Client: We have a small single-chain binder of 86 residues and want to learn what improves it. The target is a VOC domain-containing protein from Pseudomonadota, possibly one domain of a longer protein.

Target sequence: MIDHLEISVSNLSAASAFYSAALAPLGYRHVVAREALCGFGTSEIAPEFWVRTGGPSQPLPHVAFNCASRELVRRCYAAAVTTGAGSLVEPTLMTRVHANYFAAQVRDPDGHNIEFACHAAESL

Starting binder: PDEALKKKVKEVIEKYKKKFKEKFGDNIKVIVNVIKFPGTNTTLVVVVIEADPGLYFVSAIEFVKKPDNSVEVKILYENIVEVPLA

Co-folded model of the target and the binder:
Amino acid sequence: MIDHLEISVSNLSAASAFYSAALAPLGYRHVVAREALCGFGTSEIAPEFWVRTGGPSQPLPHVAFNCASRELVRRCYAAAVTTGAGSLVEPTLMTRVHANYFAAQVRDPDGHNIEFACHAAESL
Amino acid sequence: PDEALKKKVKEVIEKYKKKFKEKFGDNIKVIVNVIKFPGTNTTLVVVVIEADPGLYFVSAIEFVKKPDNSVEVKILYENIVEVPLA
Repeated sequence: MIDHLEISVSNLSAASAFYSAALAPLGYRHVVAREALCGFGTSEIAPEFWVRTGGPSQPLPHVAFNCASRELVRRCYAAAVTTGAGSLVEPTLMTRVHANYFAAQVRDPDGHNIEFACHAAESL
Repeated sequence: PDEALKKKVKEVIEKYKKKFKEKFGDNIKVIVNVIKFPGTNTTLVVVVIEADPGLYFVSAIEFVKKPDNSVEVKILYENIVEVPLA
């Protein structure tokens, strides 16, 4: 499994605000902040996702966060668009990936493609 | 550590909680991130409120400590969106 990921952003405060909201339904919180870097994770000790100043990442990355349920996909998407983020893909089945792939995609403040994806079969 | 800054942050957070509880009742879920950027005079606060299924509020706020030790509150945005859950 991936231990951590870091992307480069043009405005640390704007990116930190976006990820604080969009990842909140998954239990992510800010863990570490430095002058030029902010780390998010589900534990108080080890950040899993980092944003650093330095301009938009080149080429623009596509990062997907795993969601345990379709409801979590919808909640992350809703929180993300509530920050003013652009919508790329509203929450939907993407059966060309596989039968249960349920995902949404948004653009972060730098236009990075941020995806929320669930692989589990739907249970109500 | 700046106690005046912490107090002002707490006051703003409690205002949002009170406002949304009064409007939408006790079924709101509130998530707050407080991010202090070391080496700067800036603290970022992000408040996320889920009120009733499908109603979302996000506020991003910078608290800036000035050279005279006063605290400037800069609301970057306050947005509310209804999103169907189905």

How does the starting design sit?

Consultant: In the model, the binder lays its four strands against target helices, with its first strand beside target strand residues such as Arg29 and His30. Binder Leu44, Val46 and Val48 pack along target Ser13, Ser16, Ala17, Ser20 and Ala21. Binder Tyr56, Val58 and Val81 cover target Ala78 and Thr82, while Phe37, in a loop, meets target Leu12 and Ala33. Among the polar contacts, binder Glu50 forms a salt bridge with target Arg75, Glu62 hydrogen-bonds to target Ser13, and Asn33 bonds to the backbone of target His30. Structures and outcomes alike are computed; no laboratory measurement of affinity supports them.

Client: Start with L44I, in the second strand. Does it leave the binder binding the target better or worse than the working design?

Consultant: Worse, by prediction, so Leu44 stays. Leu44 packs on target Ser13, Ser16 and Ala17; Ile44 keeps only Ser13. Nearby, binder Asn33 and Val34 lose their hydrogen bonds to target His30. Both side chains are nonpolar and equal in size, so the difference probably lies in shape.

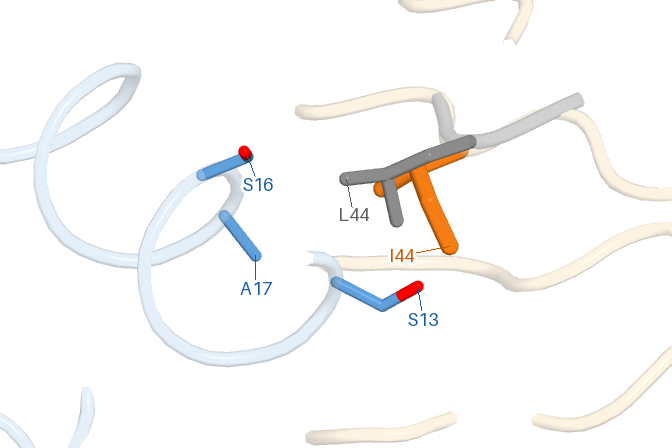
Close-up of L44I, with the old side chain gray, the new one orange, and target Ser13, Ser16 and Ala17 blue. Here and below, any dashes link polar atoms that lie close in one sampled model; the text goes by what most predictions agree on, which may be fewer bonds.

Client: We are deciding which designs to keep. Should the F37N/A86G variant, with one mutation in a loop and one at the chain's end, bind the target worse than the working design?

Consultant: Yes, worse is the prediction, and neither mutation is kept. Phe37 packs on target Leu12 and Ala33. Asn37 instead hydrogen-bonds to the backbone of target Arg34 and Leu37, perhaps poor payment for the lost aromatic packing. Residue 86 hardly meets the target either way, but the two changes were not separated.

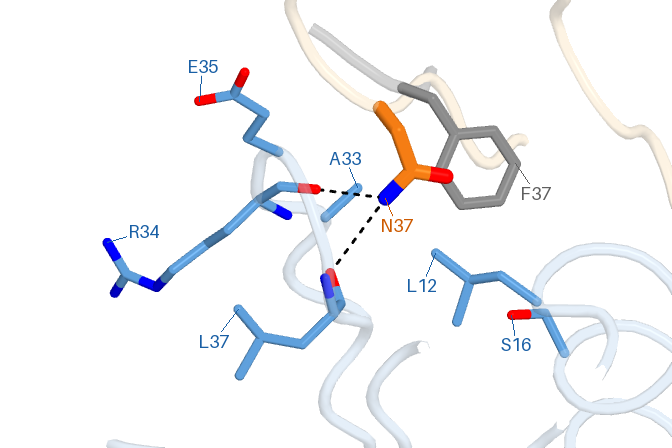
Close-up of F37N, with target Leu12, Ala33, Arg34 and Leu37 among the residues drawn.

Client: Is predicted binding worse or better with I35F/L85I, in the first strand and the tail?

Consultant: Much worse, so the working design is unchanged. Ile35 packs on target His30 and Cys38. The bulkier Phe35 keeps His30, swaps Cys38 for Ser16, Ser20 and Phe40, and comes with shifts in binder Phe37 and Tyr56. More contacts do not mean a better fit here; the added bulk may disturb its neighbours. Residue 85 makes only marginal contact, though its share remains untested.

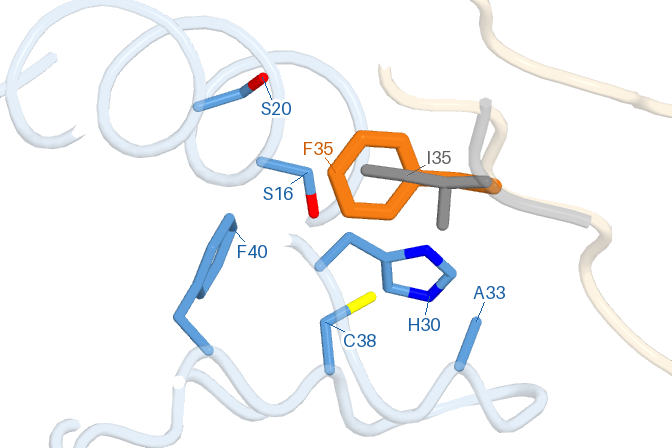
Close-up of I35F, with target Ser16, Ser20, His30, Cys38 and Phe40 among the residues drawn.

Client: Does the I31E/F37L variant, changing the first strand and the loop after it, bind the target more tightly than the working design does?

Consultant: No, far less tightly, according to the prediction, and both mutations are dropped. Ile31 packs on target Ala24 and Arg29, and Phe37 on target Leu12 and Ala33. Neither replacement can be placed reliably in the model. A charged side chain probably suits the spot beside Ala24 poorly, but the blame cannot be divided between the two.

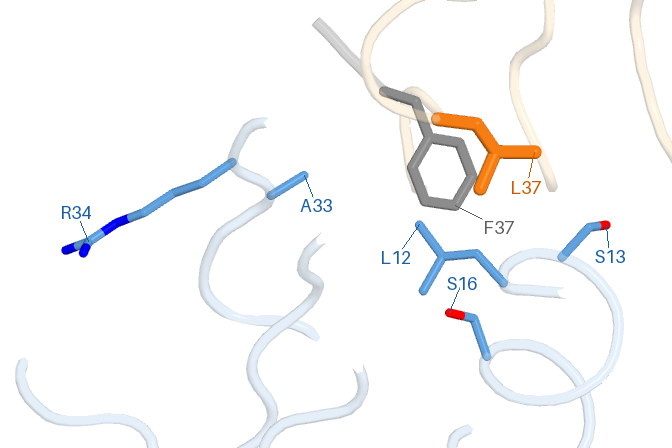
Close-up of F37L, with target Leu12, Ser13, Ser16, Ala33 and Arg34 drawn.

Client: Next is K29D/I35L, both in the first strand. Does it leave the binder better or worse off on the target?

Consultant: Worse, the prediction says, and the working design stands. Lys29 sits near target Arg75, a like-charge pairing that Asp29 removes, yet Asp29 gains only faint contact with target Arg29 and Arg75. Leu35 trades target His30 for Val31 while keeping Cys38, and binder Asn33 loses its bond to the His30 backbone. The contacts don't show which mutation matters more.

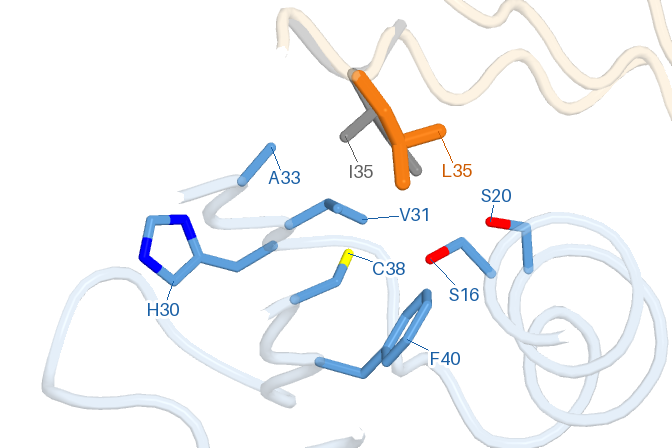
Close-up of I35L, with target His30, Val31 and Cys38 among the residues drawn.

Client: Should we expect the K15E/N33D variant, changing the first helix and the first strand, to bind the target worse than the working design?

Consultant: No, it is predicted to bind better, so both mutations carry forward. Asn33 packs on target Ser20 and Arg29 and bonds to the His30 backbone. Asp33 keeps all that and adds side-chain hydrogen bonds to target Ser20 and His30. Its negative charge may also suit nearby Arg29. Binder Tyr77 now reaches target Ala17 as well. Residue 15 has no steady target contact before or after, but its effect was not isolated.

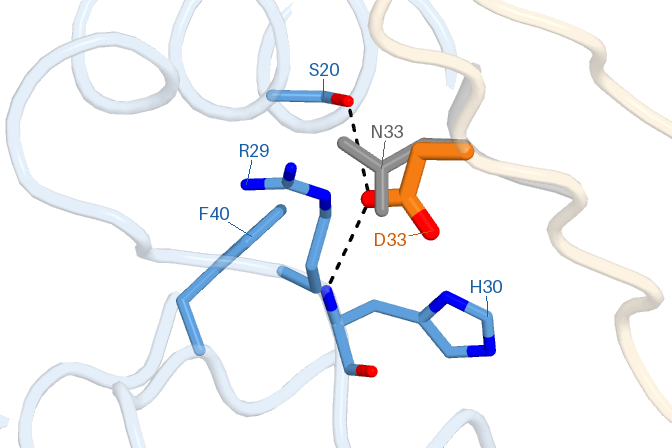
Close-up of N33D, with target Ser20, Arg29, His30 and Phe40 drawn.

Client: From that new working design, is predicted binding worse or better with D33Y/L85D?

Consultant: Far worse, so Asp33 and Leu85 remain. Tyr33 gives up the hydrogen bonds to target Ser20 and His30 and packs on target Ala17 and Thr83 in a different overall pose. Leu85 packs on target Arg74, whereas Asp85 finds no steady partner. An uncharged aromatic ring probably cannot replace Asp33's polar contacts, though this pair alone doesn't prove that.

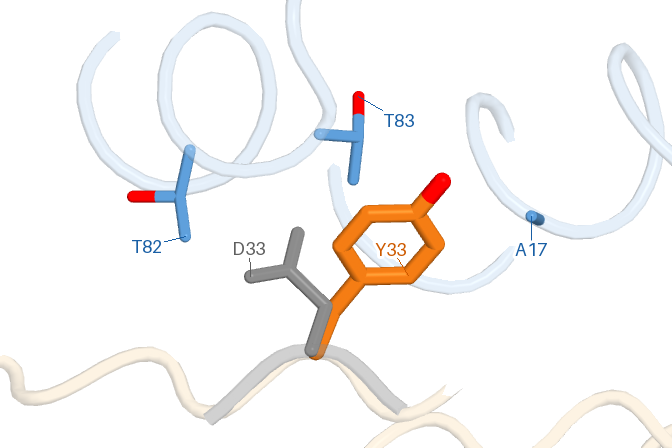
Close-up of D33Y, the old binder laid onto the new pose, with target Ala17, Thr82 and Thr83 drawn.

Client: Does the Y56R variant, in the third strand, bind the target more tightly than the working design does?

Consultant: No, much less tightly in the prediction, and Tyr56 is retained. Tyr56 packs on target Arg75 and Ala78; Arg56 has no reliable placement. A second positive charge near Arg75 is a likely source of trouble.

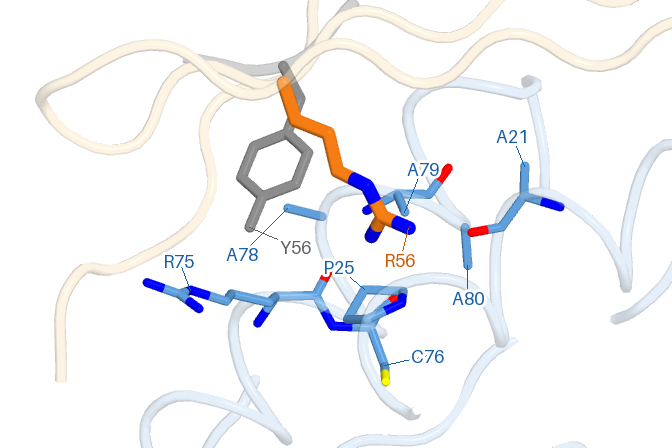
Close-up of Y56R, the variant laid onto the earlier design's pose, with target Arg75, Ala78 and Ala79 among the residues drawn.

Client: And Y77Q, in the fourth strand: does it leave predicted binding better or worse?

Consultant: Worse, so Tyr77 stays. Tyr77 bonds to the backbone of target Ala17 and packs on Ala17 and Thr83. Gln77 keeps only Thr83, despite small packing gains by binder Val58 and Leu76. Gln is polar too, so losing the aromatic ring may be what costs most.

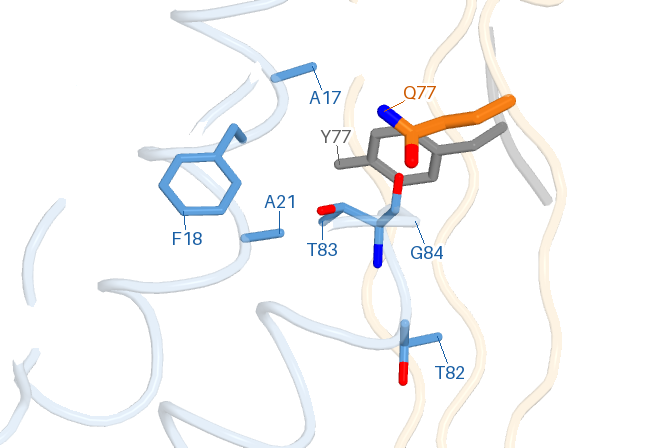
Close-up of Y77Q, with target Ala17, Thr82 and Thr83 among the residues drawn.

Client: Should the D33S/I35S variant, both in the first strand, bind the target worse than the working design?

Consultant: Yes, far worse by prediction, and neither mutation is adopted. Asp33 holds target Ser20 and His30 through hydrogen bonds, while Ile35 packs on His30. Neither serine settles into a dependable position. Serine is small and uncharged, so it probably replaces neither role well, but the two losses come together.

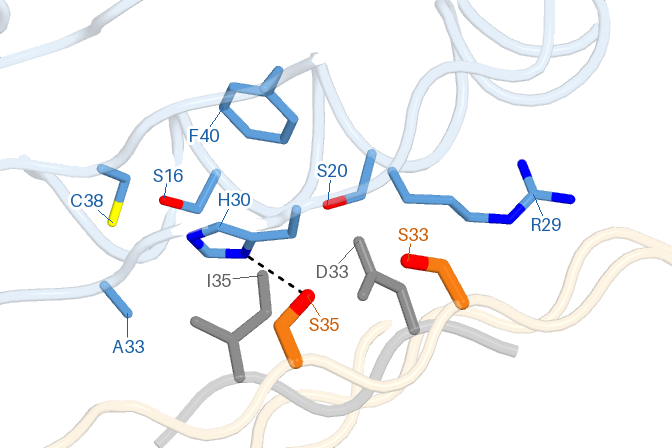
Close-up of D33S and I35S, with target Ser20, Arg29, His30 and Cys38 among the residues drawn.

Client: Is predicted binding to the target worse or better with P38K, in the loop after the first strand?

Consultant: Better, and Lys38 joins the working design. Pro38 packs on target Ala33 and Arg34. Lys38 forms backbone-to-backbone hydrogen bonds with target Ala33 and Glu35, while binder Phe37 gains Arg34 and Thr40 gains Glu35. Proline lacks a backbone N–H, so removing it may let the loop pair more freely.

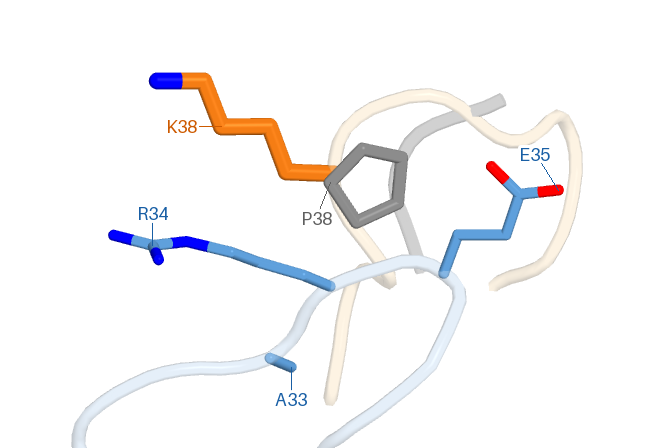
Close-up of P38K, with target Ala33, Arg34 and Glu35 drawn.

Client: Now D33Y by itself. Does that variant bind the target more tightly than the working design does?

Consultant: No, far less tightly, the prediction says, so Asp33 remains. Again the hydrogen bonds to target Ser20 and His30 vanish, Tyr33 packs on target Ala17 and Thr83, and the pose shifts. This mutation alone is therefore enough for a large predicted loss, without any change at residue 85.

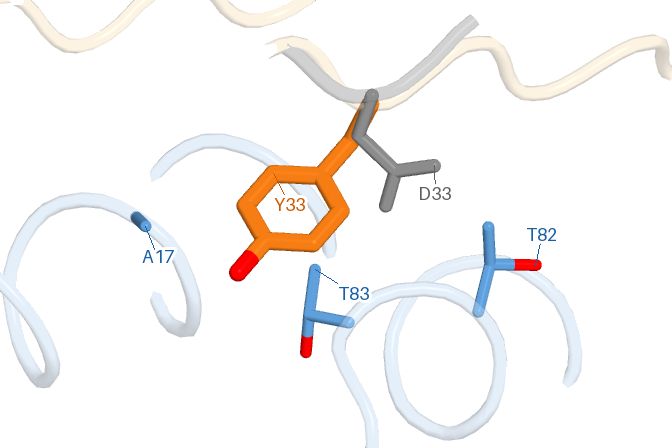
Close-up of D33Y alone, the old binder laid onto the new pose, with target Ala17, Thr82 and Thr83 drawn.

Client: Does L85Y, near the chain's end, leave predicted binding better or worse?

Consultant: Neither; it looks about equal, and Leu85 is kept. Leu85 packs on target Arg74 and bonds to it through its own backbone. Tyr85 only grazes target Glu71 and Arg74. That contact at the edge appears to contribute little.

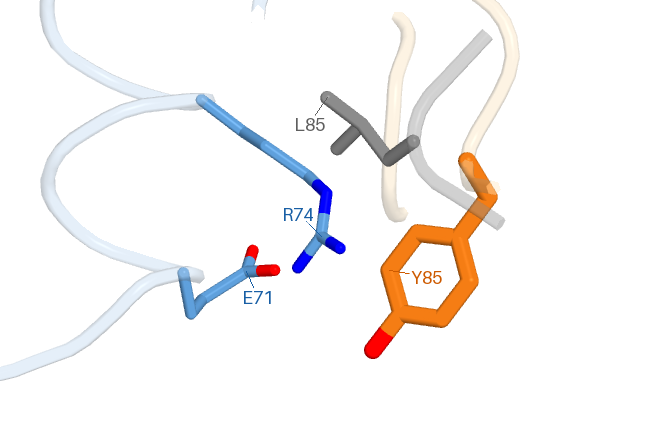
Close-up of L85Y, with target Glu71 and Arg74 drawn.

Client: Should the K36L/Y56V variant, in the first and third strands, bind the target worse than the working design?

Consultant: No, about the same by prediction, so the working design does not change. Residue 36 only grazes target Ala33 before and after. Val56 gives up Tyr56's packing on target Arg75 but keeps Ala78 and Thr82, which may be enough to hold binding level.

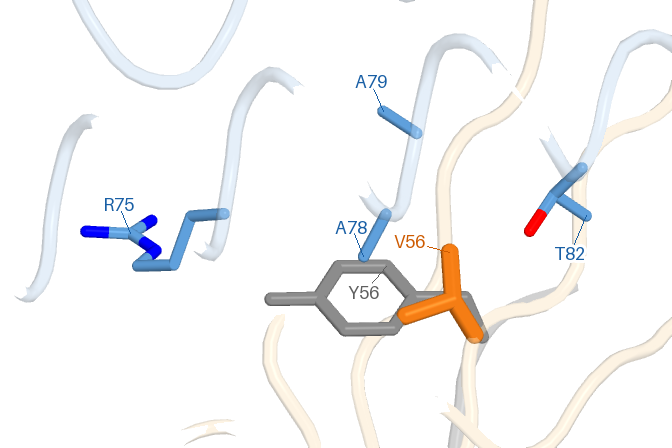
Close-up of Y56V, with target Arg75, Ala78, Ala79 and Thr82 drawn.

Client: Is predicted binding worse or better with I31L/V58K, in the first and third strands?

Consultant: Far worse, and both mutations are left out. Ile31 packs on target Ala24, but Leu31 has no steady contact. Lys58 still packs on target Thr82, as Val58 does, yet the whole pose changes. A positive charge in this largely nonpolar patch is a plausible problem, but the pairing leaves the cause open.

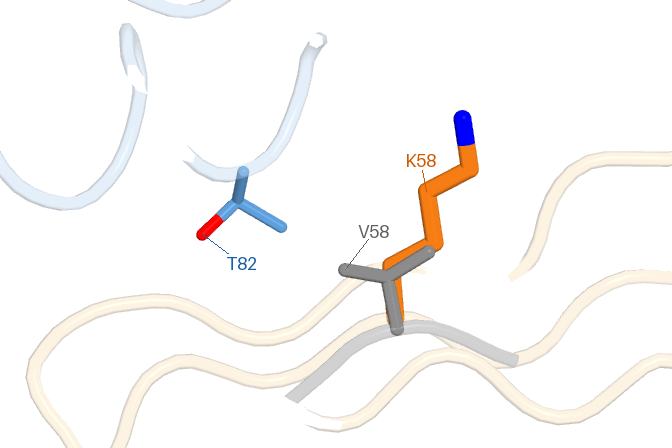
Close-up of V58K, the old binder laid onto the new pose, with target Thr82 drawn.

Client: Does the Y56L variant bind the target more tightly than the working design does?

Consultant: Yes, more tightly by prediction, so Leu56 is carried forward. Tyr56 packs on target Arg75, Ala78 and Thr82. Leu56 exchanges Arg75 for Ala79 and keeps the other two, while binder Val58 gains Thr83. A nonpolar side chain longer than valine probably suits these alanines.

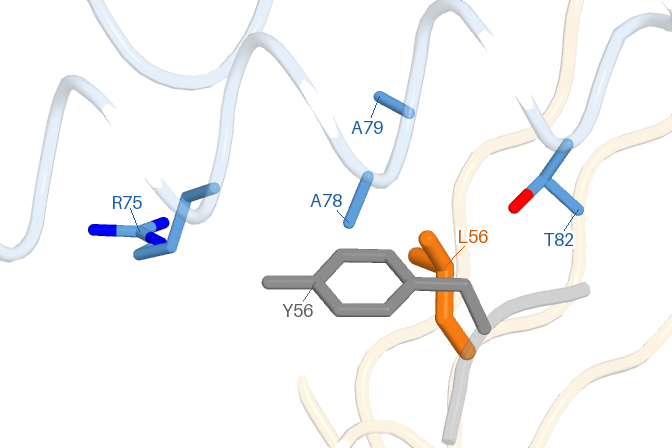
Close-up of Y56L, with target Arg75, Ala78, Ala79 and Thr82 drawn.

Client: What about E62K, in the third strand: better or worse on the target?

Consultant: Far worse in the prediction, so Glu62 stays. Glu62 hydrogen-bonds to target Ser13; Lys62 has no steady contact. Binder Val58 and Leu76 also lose packing, though Val34 and Ile35 gain contacts. Reversing the charge probably matters, but these contacts don't fully explain so large a drop.

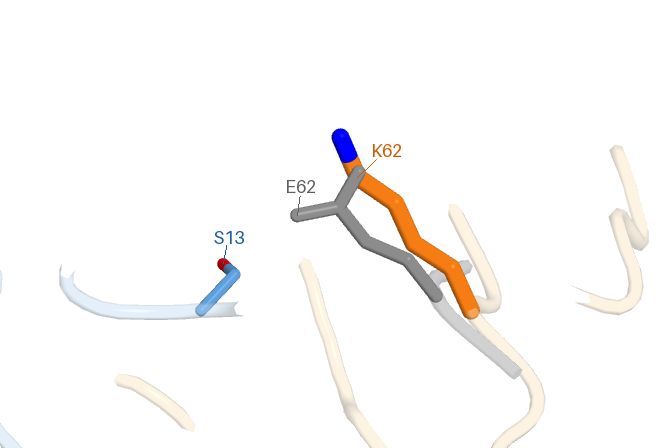
Close-up of E62K, with target Ser13 drawn.

Client: Which design comes out best overall?

Consultant: The working design with K15E/N33D/P38K/Y56L, predicted to bind far better than the starting one.

Final binder: PDEALKKKVKEVIEEYKKKFKEKFGDNIKVIVDVIKFKGTNTTLVVVVIEADPGLLFVSAIEFVKKPDNSVEVKILYENIVEVPLA

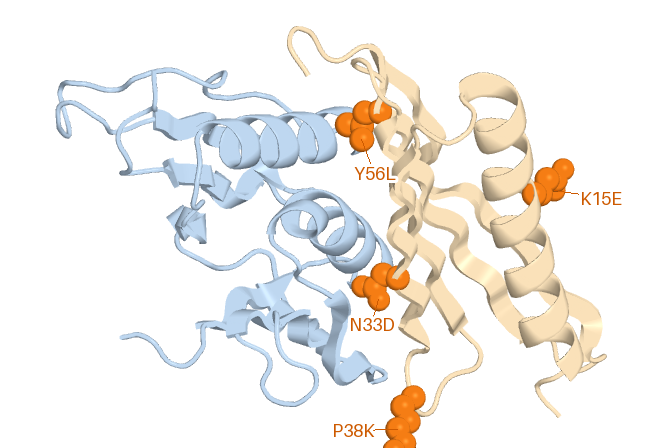
The whole final complex, with the target pale blue, the binder pale orange, and the side chains that differ from the start shown as orange spheres.

Client: So what does this target want from a binder?

Consultant: The predictions favor a nonpolar sheet over the target's helices, with polar side chains at a few chosen points. At binder position 33 they favor Asp, facing target Ser20 and His30; Tyr alone is costly there. At 62 they favor Glu, near Ser13, and disfavor Lys. Position 77 wants Tyr rather than Gln, to reach Ala17 and Thr83.

For packing, Leu is preferred over Ile at 44, against Ser13, Ser16 and Ala17. At 56, Leu beats Tyr beside Ala78, Ala79 and Thr82, while Arg is best avoided; Val looked level with Tyr, though tested alongside K36L. In the loop, Lys at 38 is favored over Pro, with backbone pairing to Ala33 and Glu35.

Other lessons are softer because mutations came in pairs. Ile at 31 and 35, Phe at 37 and Val at 58 look worth keeping, since every variant that changed them was predicted worse. Position 85 tolerates Tyr. The salt bridge from Glu50 to target Arg75 was never tested, so keeping it is simply prudent.